# Minibinder mutations against a CYTH domain-containing protein

The target is a CYTH domain-containing protein from unclassified Nitrospirota.

Target sequence: MEIHQVEGFDPQRRSFNRNAEIHRSDQGLSGRFHYEGLRVETGTHFEVHLVMADLIERLQRLGFAQLRSRVNFKGSRYLAERHPWVDYQDPVAR

Starting minibinder: NLAKSSGEEVDKDELAEYFKEDIKEFMERGGIPESEKEDRLFDNLEAKYDLIDYAVENGKLSEKDAEAVKEELKSFVKELLAQ

Backbone model:
């Protein structure tokens, strides 16, 4: 299991930082995210970056903005070195 | 599982420092009105507590060390709020 932090602004424009869990099954990888009673689950994907893209897209549809992510735990290993943020572009306003 | 194949332990002092820097970075990103600062910092702290609990559940950190890290982070957040 990997744990990624997700940071940005919620639909009420409050700053947040919460954990996303990437779970492995025999069918692939899926993501879970919990925030103030909100539960978001992704589809199943074969790559971690696809799981994260799926999660971010779902959060953006719910009104989250200025999202970025980075890994904290990779399997059983805590990653003491600070990894660079992956920034996600907000949807185009129409 | 954090402890399964390598047997590596999480250093409690390194974990505390990593989370303190993460909380500072969160504050410095902005977008937190002064009236919401306490709420947003304790919300962030709760996410760190969840990660600490995960390390204990996987045998990488003792309950004693987890309690110490949590208390250190809580004290750090209180210091930030007093500034």
């Amino acid at each position: 299991m990997e744990i990624h932090q997700v940071e940005g602004f919620d639909p009420q424009r409050r700053s947040f930082n919460r954990n996303a869990e990437i779970h492995r099954s025999d069918q692939g990888l899926s993501g879970r995210f919990h925030y103030e009673g909100l539960r978001v689950e992704t589809g199943t994907h074969f790559e971690v970056h696809l799981v994260m893209a799926d999660l971010i897209e779902r959060l953006q549809r719910l009104g989250f903005a200025q999202l970025r992510s980075r890994v904290n735990f990779k399997g059983s290993r805590y990653l003491a070195e600070r990894h660079p943020w992956v920034d996600y572009q907000d949807p185009v306003a129409r | 599982n954090l402890a399964k194949s390598s047997g590596e332990e999480v250093d409690k002092d390194e974990l505390a420092e990593y989370f303190k820097e993460d909380i500072k970075e969160f504050m410095e990103r902005g977008g937190i009105p002064e009236s919401e600062k306490e709420d947003r910092l304790f919300d962030n702290l709760e996410a760190k507590y969840d990660l600490i609990d995960y390390a204990v559940e996987n045998g990488k950190l003792s309950e004693k060390d987890a309690e110490a890290v949590k208390e250190e982070l809580k004290s750090f957040v209180k210091e930030l709020l007093a500034q």

All structures and outcomes described here are computed predictions rather than laboratory measurements.

## Trial 1: K60Q

With K60Q, in the loop after the binder's second helix, the design is predicted to bind more tightly than the starting one. The lysine only grazes target S76, and the glutamine lies just as lightly against target F73, K74 and G75. Elsewhere, binder E25 loses a salt bridge to target R68. These contacts do not explain the gain, though shedding a positive charge near target K74 and R77 may help. K60Q is carried forward.

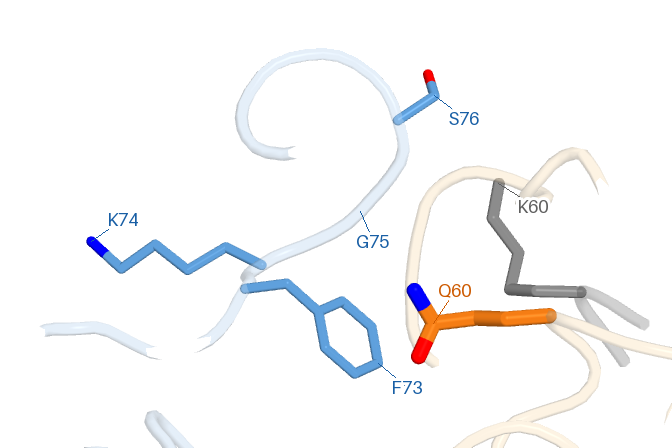
K60Q beside target F73, K74, G75 and S76, with the old side chain in gray, the new one in orange and target residues in blue. In every panel, a dashed line is a polar contact in that particular model; the text follows the consensus of the predictions, so the two can differ.

## Trial 2: E14D

E14D, in the binder's first helix, leaves predicted binding about level with the running best. The glutamate brushes target S76 and L79, while the shorter aspartate keeps the charge but makes no lasting contact. Such a faint touch apparently contributes little. E14 stays.

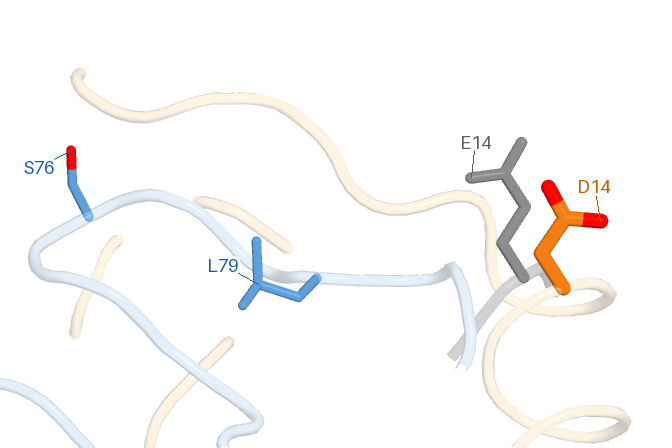
E14D with target S76 and L79.

## Trial 3: Y18N

Y18N, also in the first helix, comes out ahead in the prediction. The tyrosine rests against target L79 and R82, and its backbone hydrogen-bonds to R82. Asparagine still leans on R82 but now hydrogen-bonds to target Y78 and the backbone of A80. A small amide can both donate and accept hydrogen bonds, which may suit this target loop better than a bulky ring. Binder E14 and Q60 also settle against target A80 and S76, respectively, although binder E46 loses its salt bridge to target R18. Y18N joins the running best.

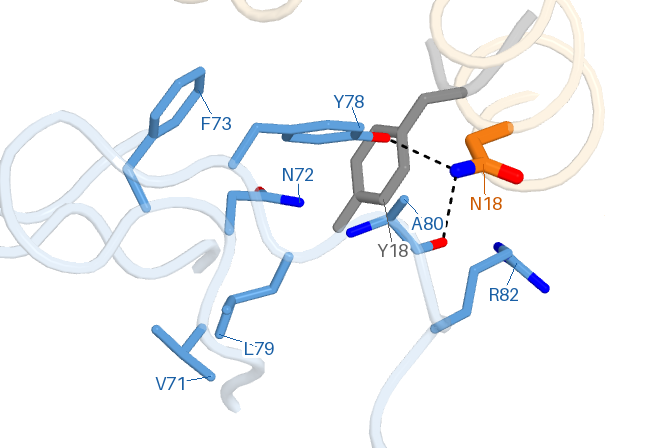
Y18N with target V71, N72, F73, Y78, L79, A80 and R82.

## Trial 4: F26M/R40N

The pair F26M/R40N is predicted to bind much more weakly. In the first helix, methionine keeps the phenylalanine's packing on target S15, F16 and N17 and adds a backbone hydrogen bond to S15, but no longer reaches target E7. In the second helix, arginine lies along target R14, hydrogen-bonds to the S15 backbone and forms a salt bridge with target E36, whereas asparagine only skims S15. Binder E25 also loses its bonds to target R70 and W85. Either mutation could be responsible, and neither is kept.

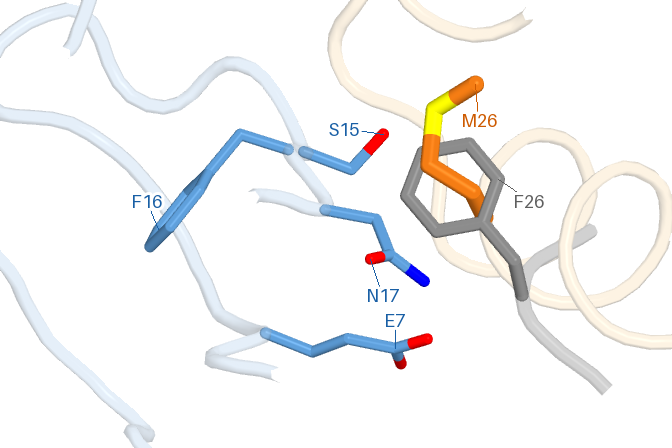
F26M with target E7, S15, F16 and N17.

## Trial 5: D13E/F19L

D13E/F19L, both in the first helix, gives a design predicted to bind more tightly. Position 13 has no stable contact with the target as either acid, and leucine at 19 gives up the phenylalanine's slight touch on target Y78. Binder L51 also comes off target N19. The contacts offer no explanation. Glutamate and leucine generally favor helices more than the residues they replace, so the benefit may lie within the binder, but it cannot be assigned to either alone. Both are carried forward.

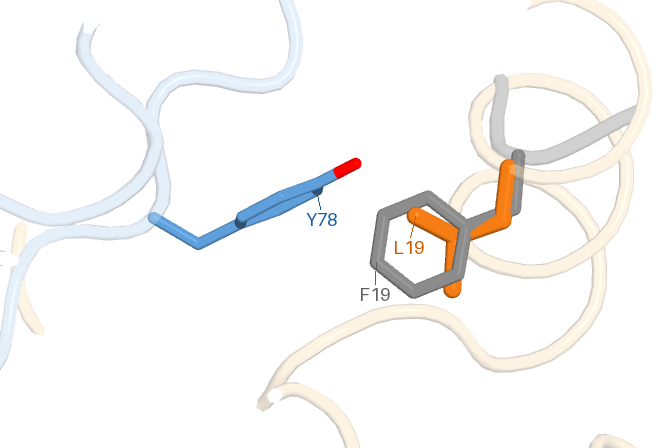
F19L with target Y78.

## Trial 6: R29D

R29D, at the end of the first helix, falls far behind the running best in the prediction. The arginine forms a salt bridge with target E7, hydrogen-bonds to the backbone of target Q66 and lies against target R68 despite their shared charge. Aspartate retains only a glancing contact with R68. An acid might look attractive beside that arginine, but it is probably too short to bridge these residues and has the opposite charge to the one E7 needs. R29 stays.

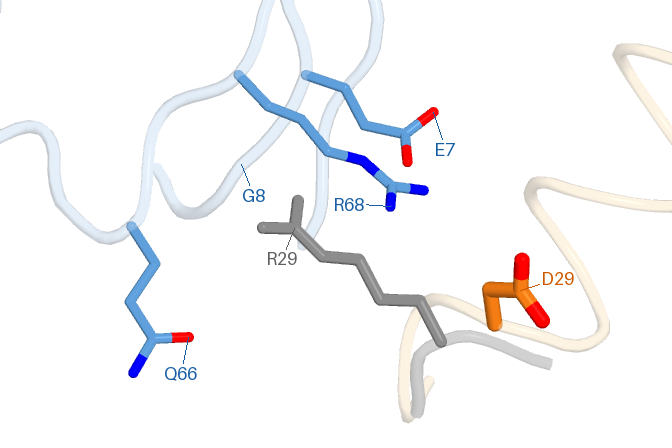
R29D with target E7, G8, Q66 and R68.

## Trial 7: R40E

Reversing a charge in the second helix with R40E is predicted to make binding much weaker. Glutamate merely rests on target S15, giving up the arginine's salt bridge to target E36, its hydrogen bonds to target Y35 and the S15 backbone, and its packing on target R14. That network apparently outweighs any repulsion between the two arginines, and a carboxylate cannot replace the guanidinium group as a hydrogen-bond donor. The mutation is dropped.

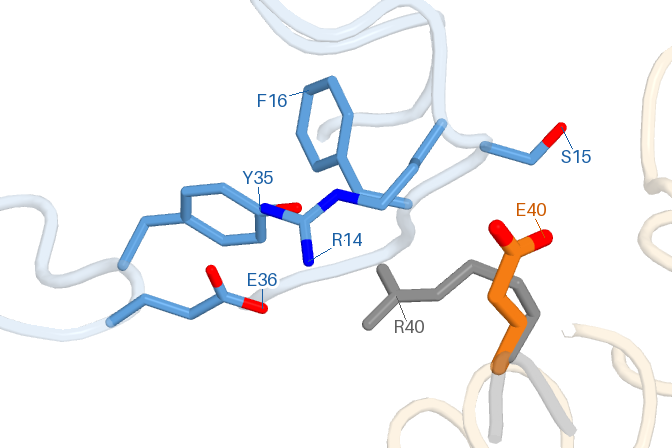
R40E with target R14, S15, F16, Y35 and E36.

## Trial 8: S6R

S6R makes no appreciable difference to the prediction. It sits in the loop at the binder's N-terminus, where neither serine nor arginine holds a contact with the target, so the added length and charge seem to have nothing to act on. The running best is unchanged.

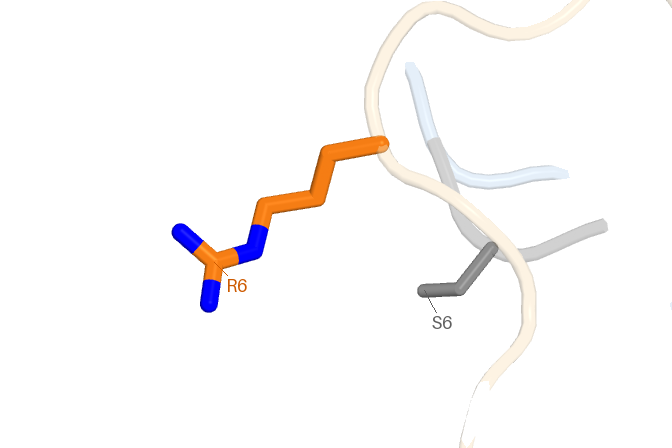
S6R, with the old binder laid onto the new pose and no target residue near enough to draw.

## Trial 9: F26V/R29K

Together, F26V/R29K come out behind in the prediction. Valine still contacts target S15, F16 and N17 and gains a backbone hydrogen bond to S15, but loses target E7. Lysine preserves the salt bridge to E7 and picks up target F9, while losing the hydrogen bond to the target Q66 backbone and the packing on R68. Binder E25 also parts from its salt-bridge partners, target R70 and R82. These conservative changes may shift how the first helix sits, though their effects cannot be separated. Neither is kept.

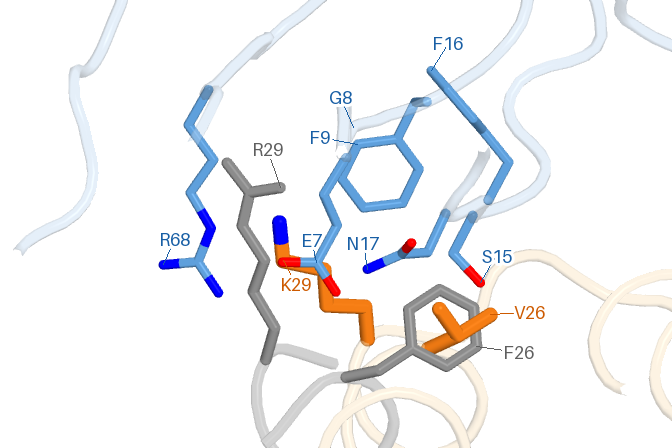
F26V/R29K with target E7, G8, F9, S15, F16, N17 and R68.

## Trial 10: Q60E

With Q60E, the design is predicted to bind more weakly. In the running best, this loop glutamine lies against target S76 and hydrogen-bonds to its backbone. Glutamate still hydrogen-bonds to S76, but the backbone bond and the packing are gone, and new packing by binder L51, A55 and N58 does not make up the difference. Since lysine also trails glutamine here, the position seems to prefer a neutral amide to either charge. Q60 stays.

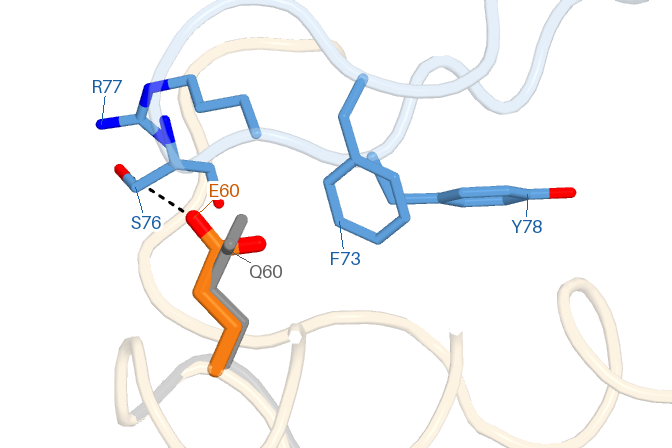
Q60E with target F73, S76, R77 and Y78.

## Trial 11: Y54V

Y54V, in the second helix, comes out behind in the prediction. The tyrosine covers a hydrophobic patch formed by target M1, I3 and F73 and hydrogen-bonds to the backbone of target G75. Valine keeps I3 and F73 but loses M1 and the hydrogen bond, and binder L51 slips off I3. The small side chain probably lacks both the reach and the polar tip this spot favors. The mutation is dropped.

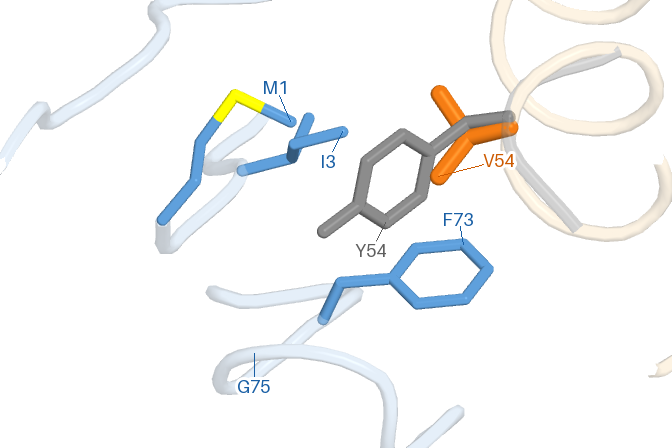
Y54V with target M1, I3, F73 and G75.

## Trial 12: Y54W

Y54W is predicted to bind more weakly than the running best. Tryptophan covers target M1, I3 and F73 as tyrosine does, and binder A55 gains a contact with F73, yet the hydrogen bond to the target G75 backbone is missing. Valine and tryptophan share that loss, which suggests that the tyrosine hydroxyl matters and hydrophobic bulk alone is not enough. Y54 stays.

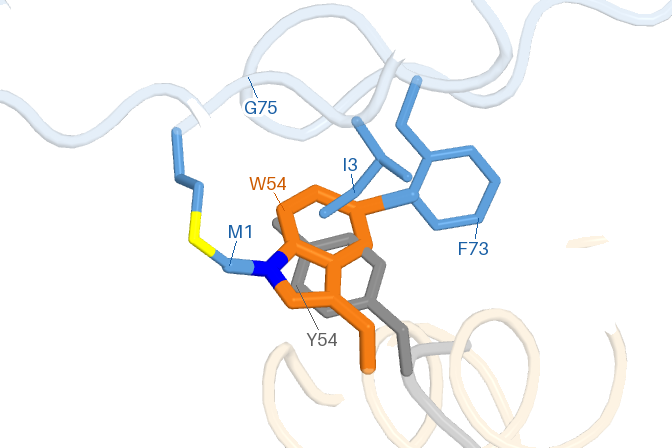
Y54W with target M1, I3, F73 and G75.

## Trial 13: E25V

E25V puts the design behind in the prediction. From the first helix, the glutamate forms salt bridges with target R70 and R82 and both packs against and hydrogen-bonds to target W85. Valine does none of this and only brushes target R68. A nonpolar side chain likely leaves this arginine-rich part of the target's surface short of a counter-charge. The running best keeps E25.

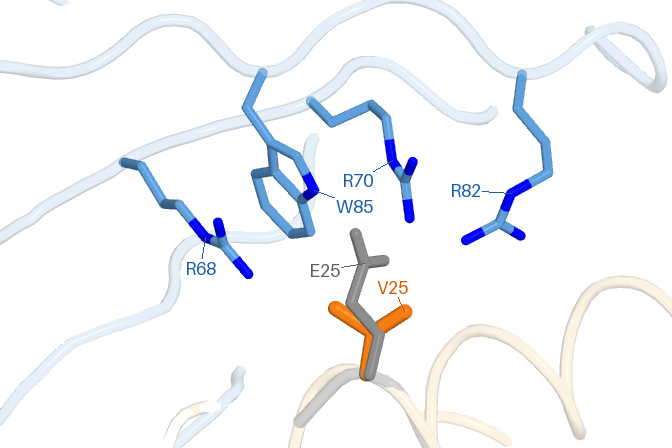
E25V with target R68, R70, R82 and W85.

## Trial 14: N58D

At the end of the second helix, N58D is predicted to weaken binding. The asparagine lightly touches target G75 and S76, while aspartate rests against target K74 without forming a salt bridge. The more telling change may be at target Y78, which loses its packing with binder V10 and L15 and its hydrogen bond with binder N18. The new charge may alter how this target loop sits against the binder. N58 stays.

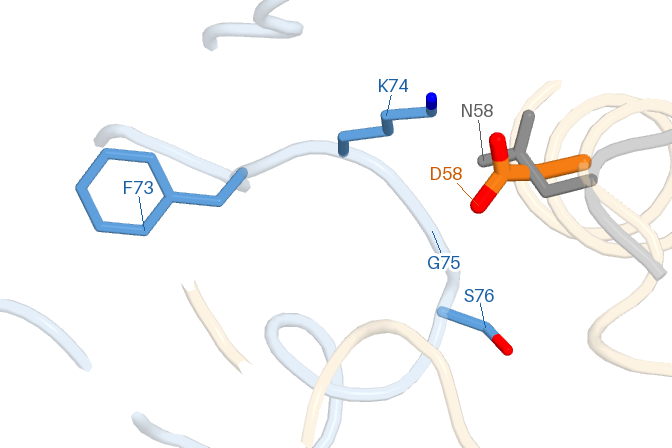
N58D with target F73, K74, G75 and S76.

## Trial 15: L51E

L51E comes out far behind in the prediction. This leucine in the second helix nestles against target I3, N72 and F73, and glutamate trades that packing for a hydrogen bond to N72. Placing a charge against a largely hydrophobic patch probably costs much more than the bond returns. Binder E8 and E46 gain salt bridges to target R77 and R18, respectively, but binder E25 loses its bridge to target R82. The mutation is dropped.

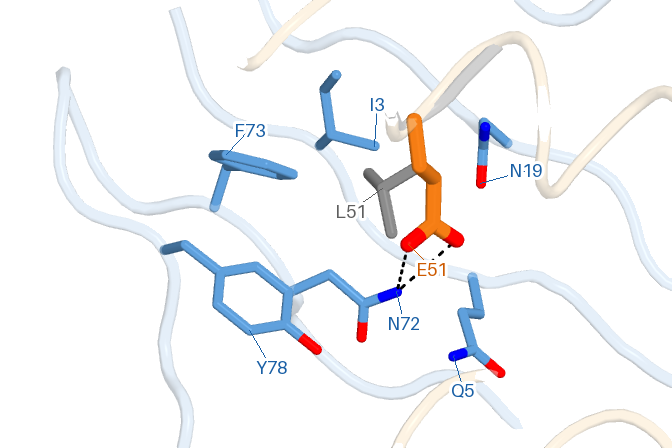
L51E with target I3, Q5, N19, N72, F73 and Y78.

## Trial 16: D39Q/R40Y

For D39Q/R40Y, in the second helix, predicted binding is much weaker. Position 39 goes from grazing target R14 to having no lasting contact. Tyrosine at 40 still lies against R14 but lacks the arginine's bonds to target S15, Y35 and E36, and binder D43 loses its salt bridge to target R18. Given the outcome of R40E, losing the arginine is the likelier cause, although D39Q is not tested alone. Neither is kept.

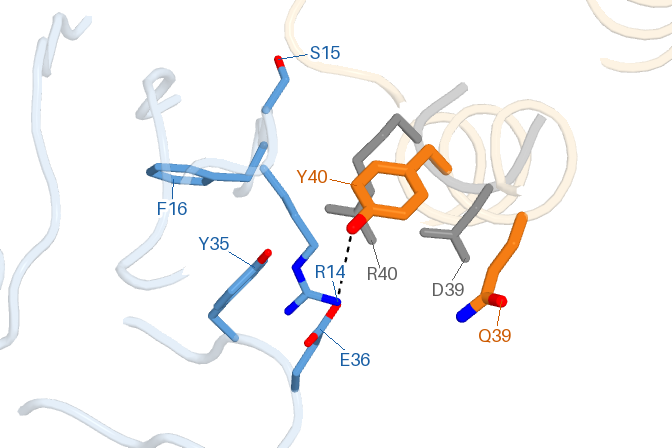
D39Q/R40Y with target R14, S15, F16, Y35 and E36.

## Trial 17: E25Y/R40K

The E25Y/R40K design is predicted to bind far more weakly. Tyrosine at 25 leans on target R68 in place of the glutamate's bonds to target R70, R82 and W85. Lysine at 40 retains the bonds to target Y35 and E36, but loses the S15 backbone hydrogen bond and the packing on R14. Because position 25 is disrupted too, this trial cannot show whether lysine alone could stand in for arginine. Both mutations are dropped.

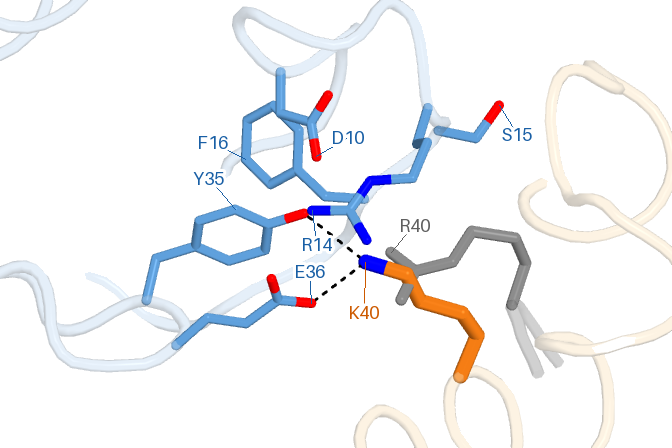
R40K with target D10, R14, S15, F16, Y35 and E36.

## Trial 18: E25M

E25M lands far behind the running best in the prediction. Methionine is long and flexible like glutamate, yet holds no contact with the target, so the bonds to target R70, R82 and W85 all disappear. Together with valine and tyrosine, it suggests that the carboxylate is what counts here. The contacts do not clearly explain why methionine fares worse than valine. E25 stays.

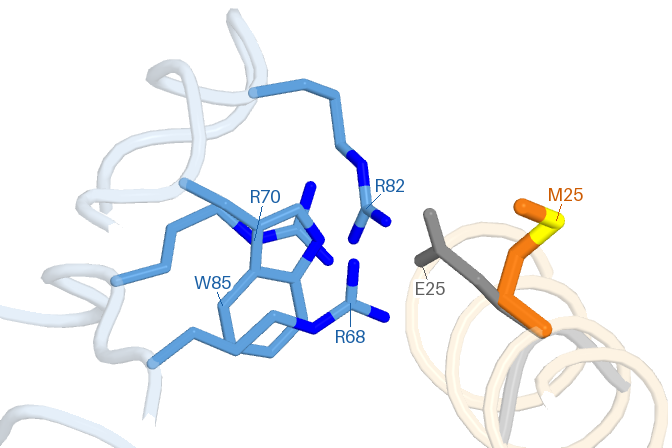
E25M with target R68, R70, R82 and W85.

## Trial 19: E36A

E36A, in the binder's second helix, is predicted to bind about as tightly as the running best. The glutamate only skims target R14, and alanine makes no stable contact. Opposite charges that are merely nearby, without a salt bridge, appear to add little here. The mutation is not carried forward.

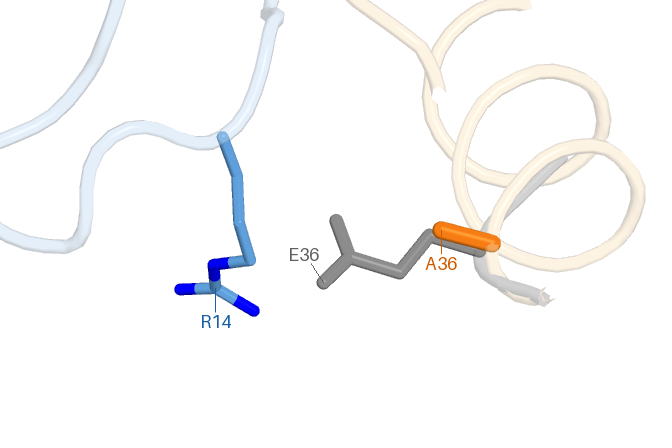
Binder mutation E36A with target R14.

## Overall best design

The best design comes from trial 5 and carries D13E/Y18N/F19L/K60Q. It is predicted to bind much more tightly than the starting design, and its interface is modelled with confidence.

Final sequence: NLAKSSGEEVDKEELAENLKEDIKEFMERGGIPESEKEDRLFDNLEAKYDLIDYAVENGQLSEKDAEAVKEELKSFVKELLAQ

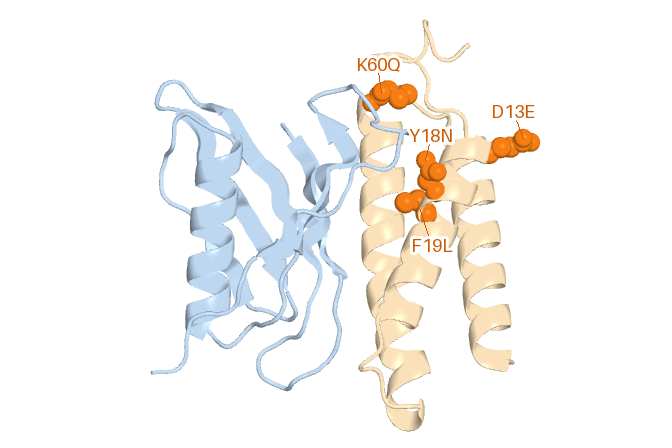
The whole final complex, with the target in pale blue, the binder in pale orange and side chains that differ from the start as orange spheres.

## What the target wants from a binder

The predictions favor charged side chains that form specific networks. Binder position 25 calls for a glutamate facing target R70, R82 and W85. Arginine is favored at 29, linking target E7 to the Q66 backbone, and at 40, linking target S15, Y35 and E36, even though each sits near a target arginine. Binder D22 adds salt bridges to target R70 and R82, and binder D43 to target R18, but neither is tested by mutation.

Around target I3 and F73, the predictions favor hydrophobic packing: leucine at binder position 51 and tyrosine at 54, which also reaches target M1 and hydrogen-bonds to the G75 backbone. Binder F26 covers target E7 and S15 to N17, though it is only ever changed alongside another residue.

Along the target loop from G75 to A80, neutral amides do best, with asparagine at binder positions 18 and 58 and glutamine at 60. E13 and L19 are favored as a pair, without direct target contacts.

The predictions argue against removing the acid at 25, reversing the charge at 29 or 40, putting an acid at 51, 58 or 60, and exchanging Y54 for a smaller or larger hydrophobic residue. The substitutions tried at binder positions 6, 14 and 36 make little difference.